Scientist: The target is 3-deoxy-D-manno-octulosonate 8-phosphate phosphatase from Bacteroidota.

Target sequence: MNYKAKLKDIKALFFDCDGVLTDGSITLFPDGTQTRTMNVKDGFAIQVAASKKYILAIITGARSKEIRNRFNDLGVTEVYLNCVKKIDTFNILLNKYNLKSNHVLYMGDDIPDIEVLKNVGLSCCPSDAIYQVKKIVDYISPLKGGNGCVRDVIEQVLKIQQNWPNEIHT

Starting minibinder sequence: MKLTVKEIARRMKAAYAEFEEDDDDDEAEIKRKKKRFNRIMFPLLDQLQQTDDDDADEVLQFGIELHNKVQRRRQ

Structure prediction before any mutation:
Amino acid sequence: MNYKAKLKDIKALFFDCDGVLTDGSITLFPDGTQTRTMNVKDGFAIQVAASKKYILAIITGARSKEIRNRFNDLGVTEVYLNCVKKIDTFNILLNKYNLKSNHVLYMGDDIPDIEVLKNVGLSCCPSDAIYQVKKIVDYISPLKGGNGCVRDVIEQVLKIQQNWPNEIHT
Amino acid sequence: MKLTVKEIARRMKAAYAEFEEDDDDDEAEIKRKKKRFNRIMFPLLDQLQQTDDDDADEVLQFGIELHNKVQRRRQ
Repeated sequence: MNYKAKLKDIKALFFDCDGVLTDGSITLFPDGTQTRTMNVKDGFAIQVAASKKYILAIITGARSKEIRNRFNDLGVTEVYLNCVKKIDTFNILLNKYNLKSNHVLYMGDDIPDIEVLKNVGLSCCPSDAIYQVKKIVDYISPLKGGNGCVRDVIEQVLKIQQNWPNEIHT
Repeated sequence: MKLTVKEIARRMKAAYAEFEEDDDDDEAEIKRKKKRFNRIMFPLLDQLQQTDDDDADEVLQFGIELHNKVQRRRQ
């Protein structure tokens, strides 16, 4: 089935963080702090989706609380850090929001994402995801992790559902 | 009133201990028990996501594990 037909059913948008919302880079400092760079175009798209009542979640193995703070500021309340098995968190979200898998878009880029990608209605990855992920997803964004791939899929879902801001803003 | 991370963990354990399988339960009763467990568990998970405590994310993962054990049970 063409992935565009699945866009109409999406009510929930779940994302990995590193390699998806970031380019996978982490800067390490001697005091143990880590920094990440995120794309403001992705942030705008997330903020729009939150305002239109889409169910948004971040599902990451990363531990940095700054990730939660960033996405809370954008209107995302479901931020799961330190995920050992991402499929477990995915299943909680389905249960909590009474979602079927066909309601969910998930974007991931690496081995820890594969089980979620196999179980979601619309699976996506950035253009620089690993081969094993690219081989199984419904849609490969032409944009790289941290470089707009998240906005790419959010914009497509919201446009087909008539929830994306038009070119003339009032 | 906000709960401490330790109190949240205690309540998660108590909710899990209260989820008892009965050999006579049909699918509807199991579903009702799972729903009651989720009604207790989801607010606790939400409180952990709002807590600025170093242990919160570890307890969050503990709660996720308990939830999945309950949801996989069949009676």

All structures and changes in binding here are predictions, not measurements. What does Q61T do in the binder's third helix?

Colleague: The modelled interaction gets weaker. Q61 hydrogen bonds to the backbone of target L81 and rests against N82. Threonine is shorter and branched, so it may not reach that loop, but the mutant has no reliable pose to confirm this. The starting design remains the current lead.

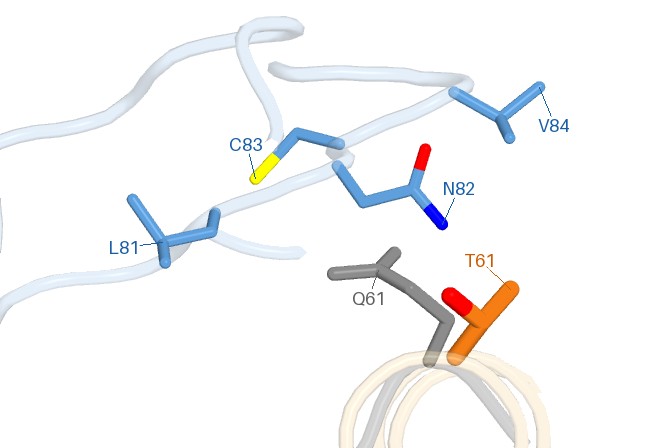
Q61T beside target L81, N82, C83 and V84, with the old side chain gray, the new one orange and target residues blue. Each close-up shows one of several predicted models, with close polar atoms joined by dashes; only those that persist from model to model count as bonds in the text.

Scientist: What about Q61M at the same position?

Colleague: Predicted binding is about the same, so Q61 stays. Methionine gives up the hydrogen bond to target L81 but lies against N82 and C83. A long, uncharged side chain may be able to make up for that bond through packing.

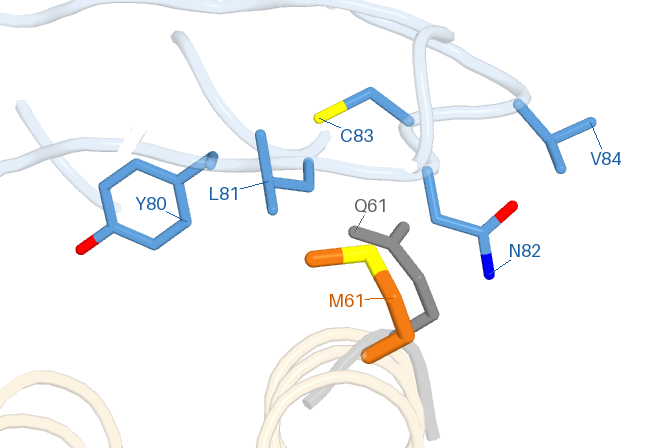
Q61M with target L81, N82 and C83.

Scientist: And I64D, a turn further along helix 3?

Colleague: It weakens the modelled interaction and is dropped. I64 sits against target Y80, D88 and I92. The mutant cannot be placed with confidence, but a negative charge is probably unwelcome in a largely hydrophobic patch that already includes an aspartate.

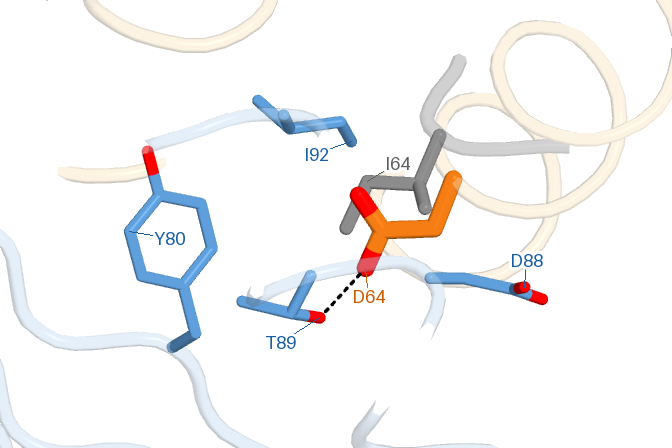
I64D with target Y80, D88, T89 and I92.

Scientist: How does D57Y fare, near the start of that helix?

Colleague: There is little change in predicted binding, and D57 is kept. Its salt bridge to target R68 gives way to a tyrosine that hydrogen bonds to the R63 backbone and touches N82 as well as L81. Elsewhere, binder Q61 exchanges its contacts with target L81 and N82 for one with V84, and binder I64 loses target Y80. The gains and losses seem to cancel.

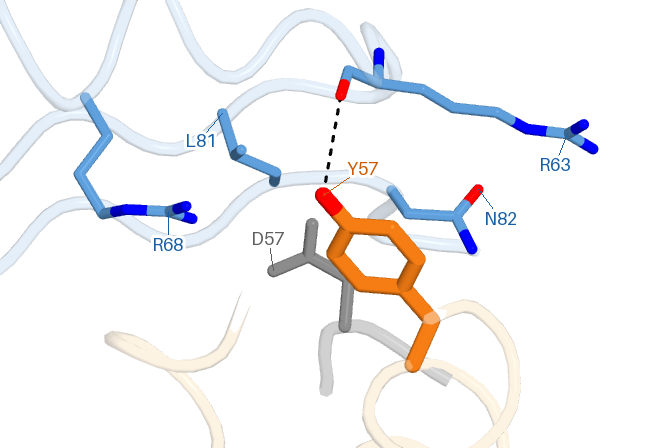
D57Y with target R63, R68, L81 and N82.

Scientist: What happens with I64V?

Colleague: The modelled interaction gets stronger, and this mutant becomes the current lead. Valine still meets target Y80 and D88, though not I92 in this model. Binder Q61 picks up target C83, while binder N68 loses its hydrogen bond to D88. A smaller side chain that is still hydrophobic, unlike aspartate, may let the helix settle more comfortably.

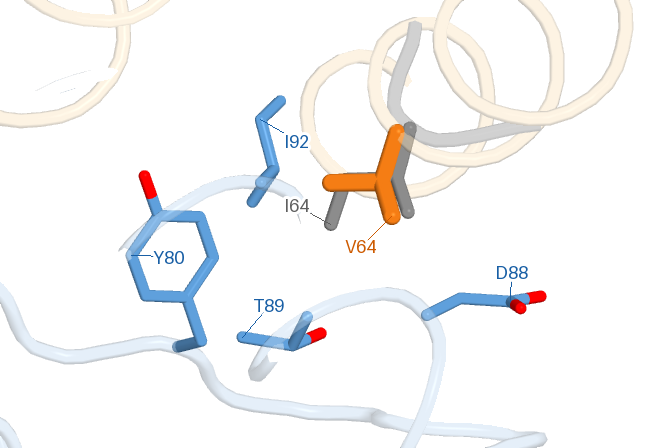
I64V with target Y80, D88, T89 and I92.

Scientist: On that lead, what does K35A+Q49N do in helix 2?

Colleague: Predicted binding weakens, so neither mutation is kept. Position 35 has no lasting contact with either side chain. Q49 hydrogen bonds to target E78 and the V79 backbone, whereas the shorter asparagine bonds to R68 instead. Losing hold of that target strand is a plausible cause, though this pair alone cannot establish it.

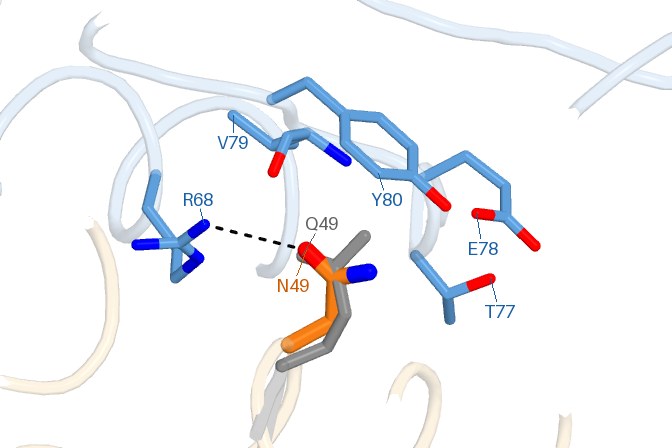
Q49N with target R68, E78 and V79.

Scientist: And F42V, also in helix 2?

Colleague: The modelled interaction becomes much weaker, and the current lead stands. F42 lies across I92, N95 and K96 on a target helix. No dependable pose emerges for the mutant, but valine is probably too small to cover the same surface.

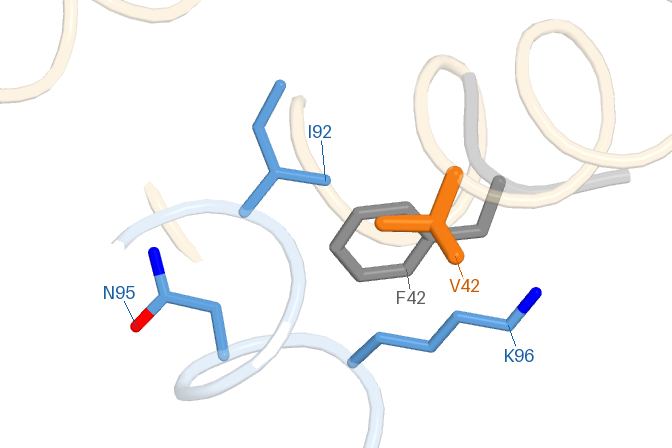
F42V with target I92, N95 and K96.

Scientist: How about F42L?

Colleague: This too is predicted to bind far more weakly, so F42 stays. Again the mutant's placement is uncertain. Leucine is hydrophobic and larger than valine, which suggests that the surface formed by target I92, N95 and K96 needs the breadth or flatness of the aromatic ring.

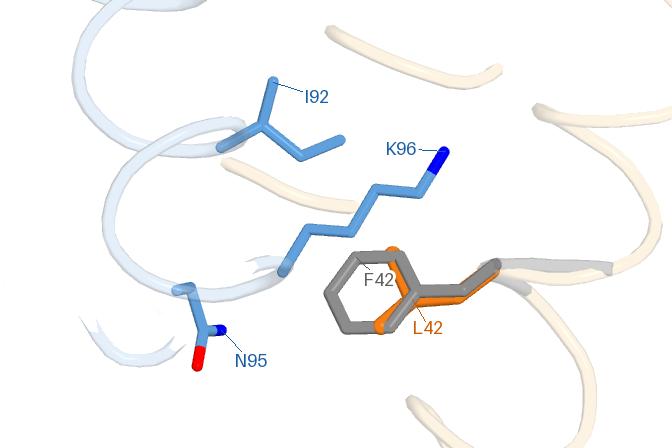
F42L laid onto the earlier design's pose, with target I92, N95 and K96.

Scientist: What comes of E20L+E58D, in helices 1 and 3?

Colleague: Together they strengthen the modelled interaction, and both join I64V in the current lead. E58 only grazes target N82, while D58 hydrogen bonds to it and forms a salt bridge with R63. Binder D57 also gains a salt bridge to target K65. Position 20 has no steady contact before or after. The shorter acid may place its charge better, but its effect is not separated from that of E20L.

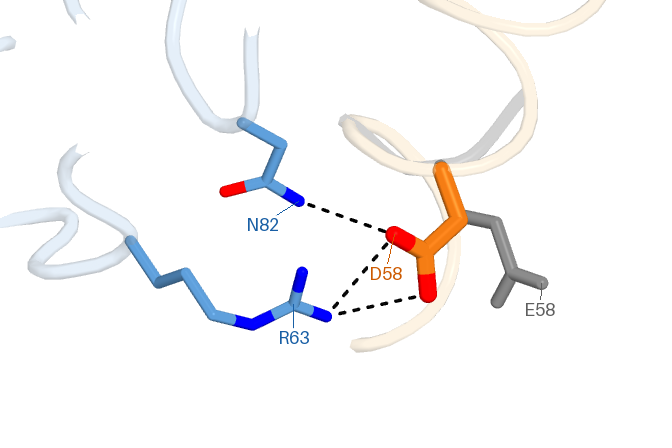
E58D with target R63 and N82.

Scientist: What does L60E+Q75N do?

Colleague: Predicted binding is far weaker, and the pair is dropped. In helix 3, L60 leans on target Y80. Glutamate keeps that contact and adds a salt bridge to R68, but binder Q49 loses its bond to target E78 and binder D57 its bridge to target K65. Position 75, at the binder's tip, makes no regular contact either way. Partly burying a charge beside the aromatic ring may cost more than the new bridge repays, although the mutations are not tested apart.

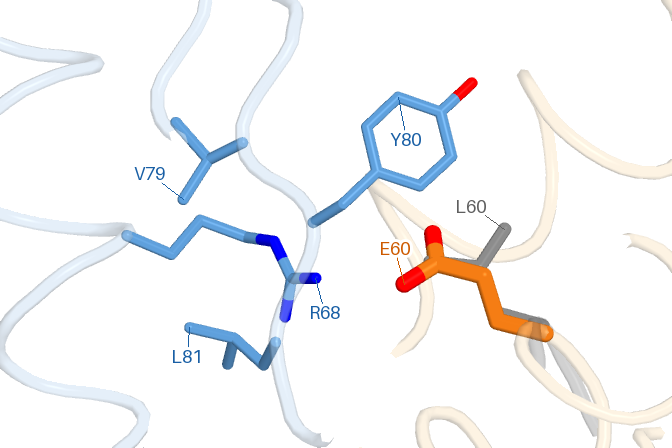
L60E with target R68, V79, Y80 and L81.

Scientist: And K35A by itself?

Colleague: The modelled interaction is essentially unchanged, so K35 remains. Neither lysine nor alanine holds a contact with the target. That points to Q49N as the source of the loss in K35A+Q49N, although the lead has changed in between.

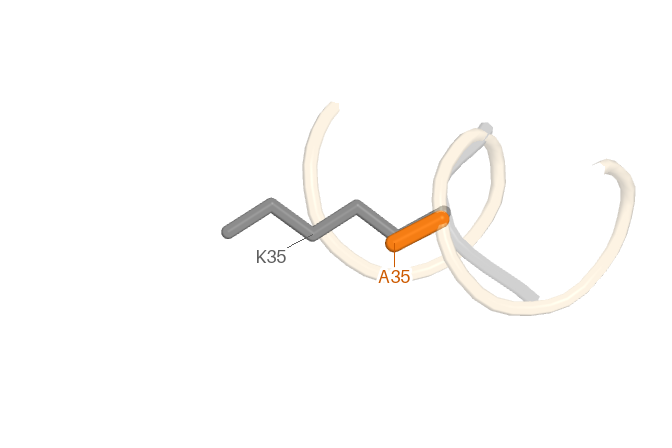
K35A, with no target residue close enough to be drawn.

Scientist: Back at position 61, how does Q61S do?

Colleague: It makes the modelled interaction much weaker and is not kept. Serine hydrogen bonds to the backbone of target N82, but gives up glutamine's bond to L81 and its packing against N82 and C83. As with threonine, a short polar side chain appears unable to fill this space.

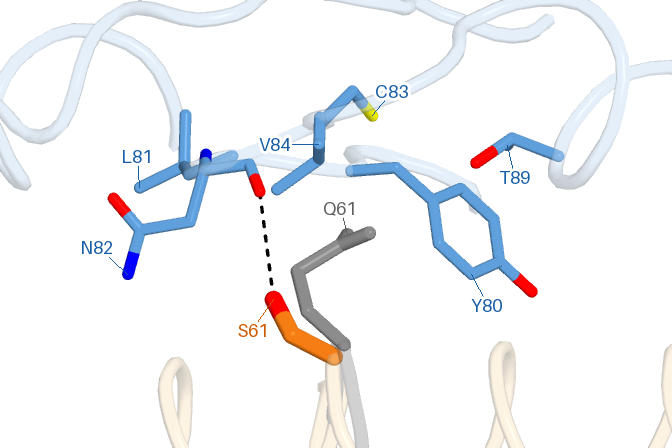
Q61S with target L81, N82 and C83.

Scientist: What is the effect of L60M?

Colleague: Predicted binding gets stronger, and M60 enters the current lead. Like leucine, it rests on target Y80. Binder F42 gains contact with target I92, and binder Q49 switches a hydrogen bond from target E78 to R68. Flexible, uncharged methionine may fit the ring better, though the contact at position 60 itself does not explain the gain.

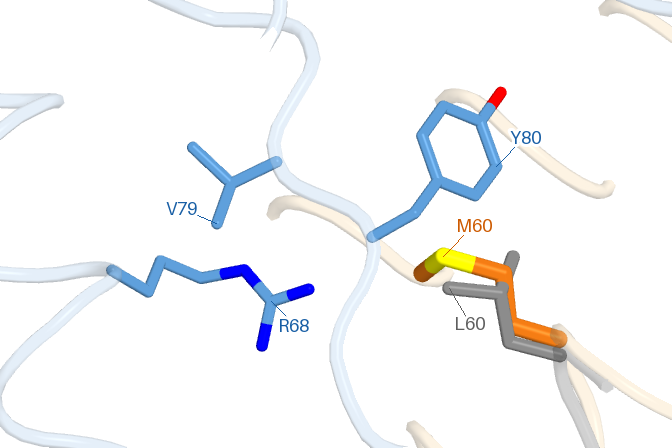
L60M with target R68, V79 and Y80.

Scientist: What about L45F+Q61K?

Colleague: The modelled interaction weakens sharply, leaving the current lead as it is. There, L45 in helix 2 touches target I92, and Q61 holds the target loop from L81 to C83. The mutant gives no trustworthy pose. Phenylalanine could crowd the interface, or lysine could bring an unsuitable charge to the loop, and the two effects cannot be told apart.

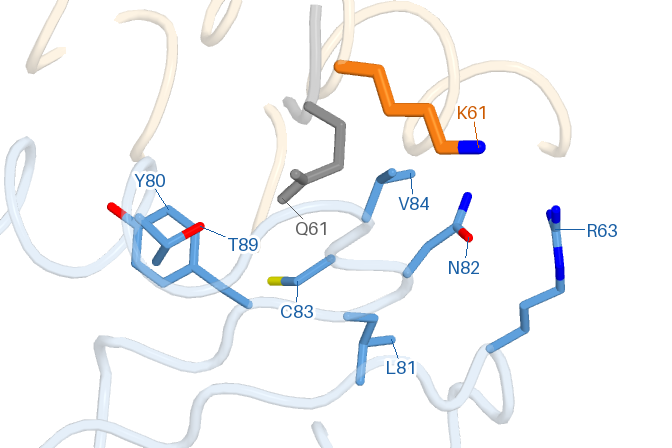
Q61K with target R63, L81, N82 and C83.

Scientist: And Q49N+R72K?

Colleague: That mutant is predicted to bind much more weakly and is set aside. Asparagine keeps the hydrogen bond to target R68 but loses the one to the V79 backbone. Position 72, in helix 3, has no persistent contact in either form. Q49N is again not isolated, but both mutants carrying it lose the V79 bond, suggesting that glutamine's extra reach matters.

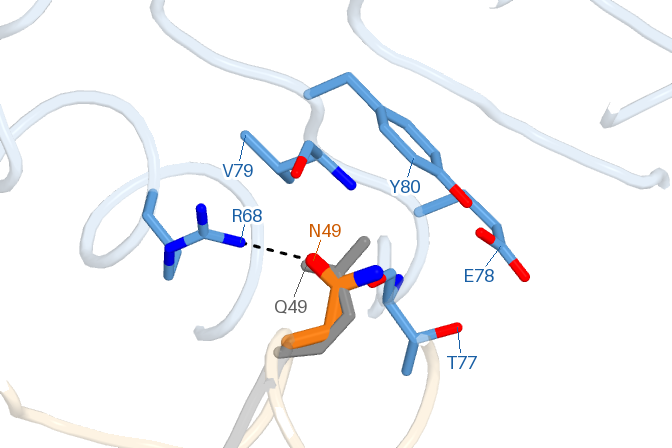
Q49N with target R68, E78, V79 and Y80.

Scientist: How does Q61E compare with the current lead?

Colleague: Its modelled interaction is far weaker, so glutamine stays. Glutamate touches target C83 and V84 but loses N82 and the bond to the L81 backbone. It has nearly glutamine's shape, yet lacks the amide's hydrogen bond donor. Since methionine also lacks that bond and is tolerated, the added charge is the likelier problem.

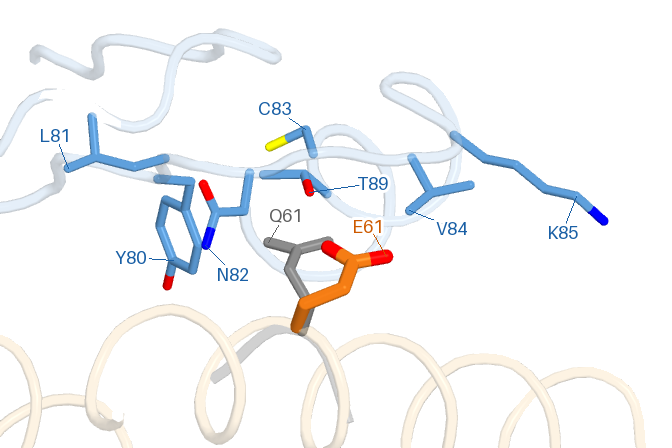
Q61E with target L81, N82, C83 and V84.

Scientist: What does N68A do, further along helix 3?

Colleague: It gives a stronger modelled interaction and is carried into the current lead. Asparagine here touches target D88 without hydrogen bonding to it, and alanine keeps the contact, so the contacts offer no clear explanation. Alanine may help by favoring the helix or by removing a polar group that has no partner.

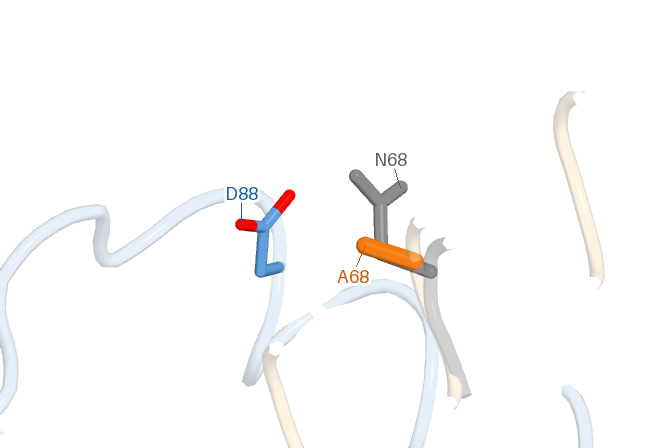
N68A with target D88.

Scientist: And D54E+Q71E?

Colleague: Predicted binding stays about level, and neither mutation is adopted. In the binder loop before helix 3, D54 forms a salt bridge with target K65, which E54 only brushes. In helix 3, E71 turns a marginal contact with target N95 into a hydrogen bond, while binder H67 loses its packing against N95. These changes may offset one another.

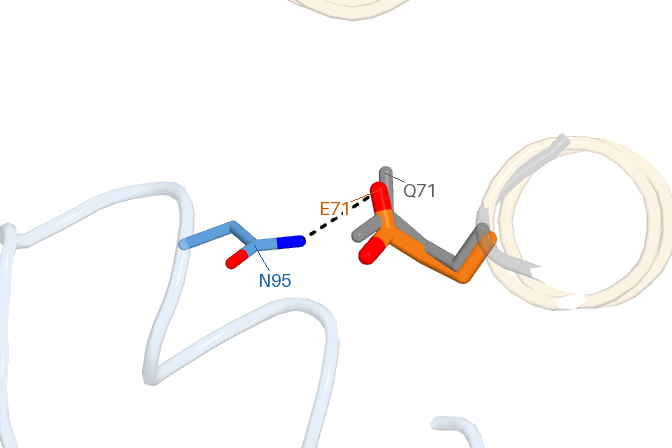
Q71E with target N95.

Scientist: Which design is best overall?

Colleague: The one carrying E20L+E58D+L60M+I64V+N68A. Its modelled interaction is far stronger than the starting design's, and its interface is predicted with confidence.

Final sequence: MKLTVKEIARRMKAAYAEFLEDDDDDEAEIKRKKKRFNRIMFPLLDQLQQTDDDDADDVMQFGVELHAKVQRRRQ

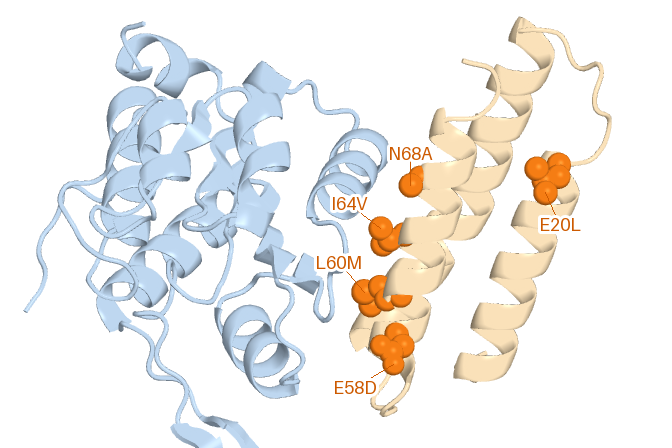
The whole final complex, with the target pale blue, the binder pale orange and side chains that differ from the start as orange spheres.

Scientist: So what does this target want from a binder?

Colleague: The predictions favor a hydrophobic center built from helices 2 and 3. Binder F42 spreads an aromatic ring over target I92, N95 and K96, with binder L45 and H67 also meeting I92. Target Y80 is best served by methionine at binder position 60 and valine at 64, and a small alanine at 68 suits the spot beside target D88.

Around that center, they favor long, neutral side chains that reach the target's backbone: binder Q49 to V79 and binder Q61 to L81, with methionine tolerated at 61. Acidic residues belong at the rim, where binder D46, D54, D57 and D58 pair with target K96, K65, R68 and R63, respectively, though the gain with D58 is seen only alongside E20L.

They disfavor smaller aliphatic residues at 42, aspartate at 64, and short or acidic side chains at 61. On the less certain evidence of paired mutations, they also argue against shortening Q49, placing an acid at 60, or combining phenylalanine at 45 with lysine at 61.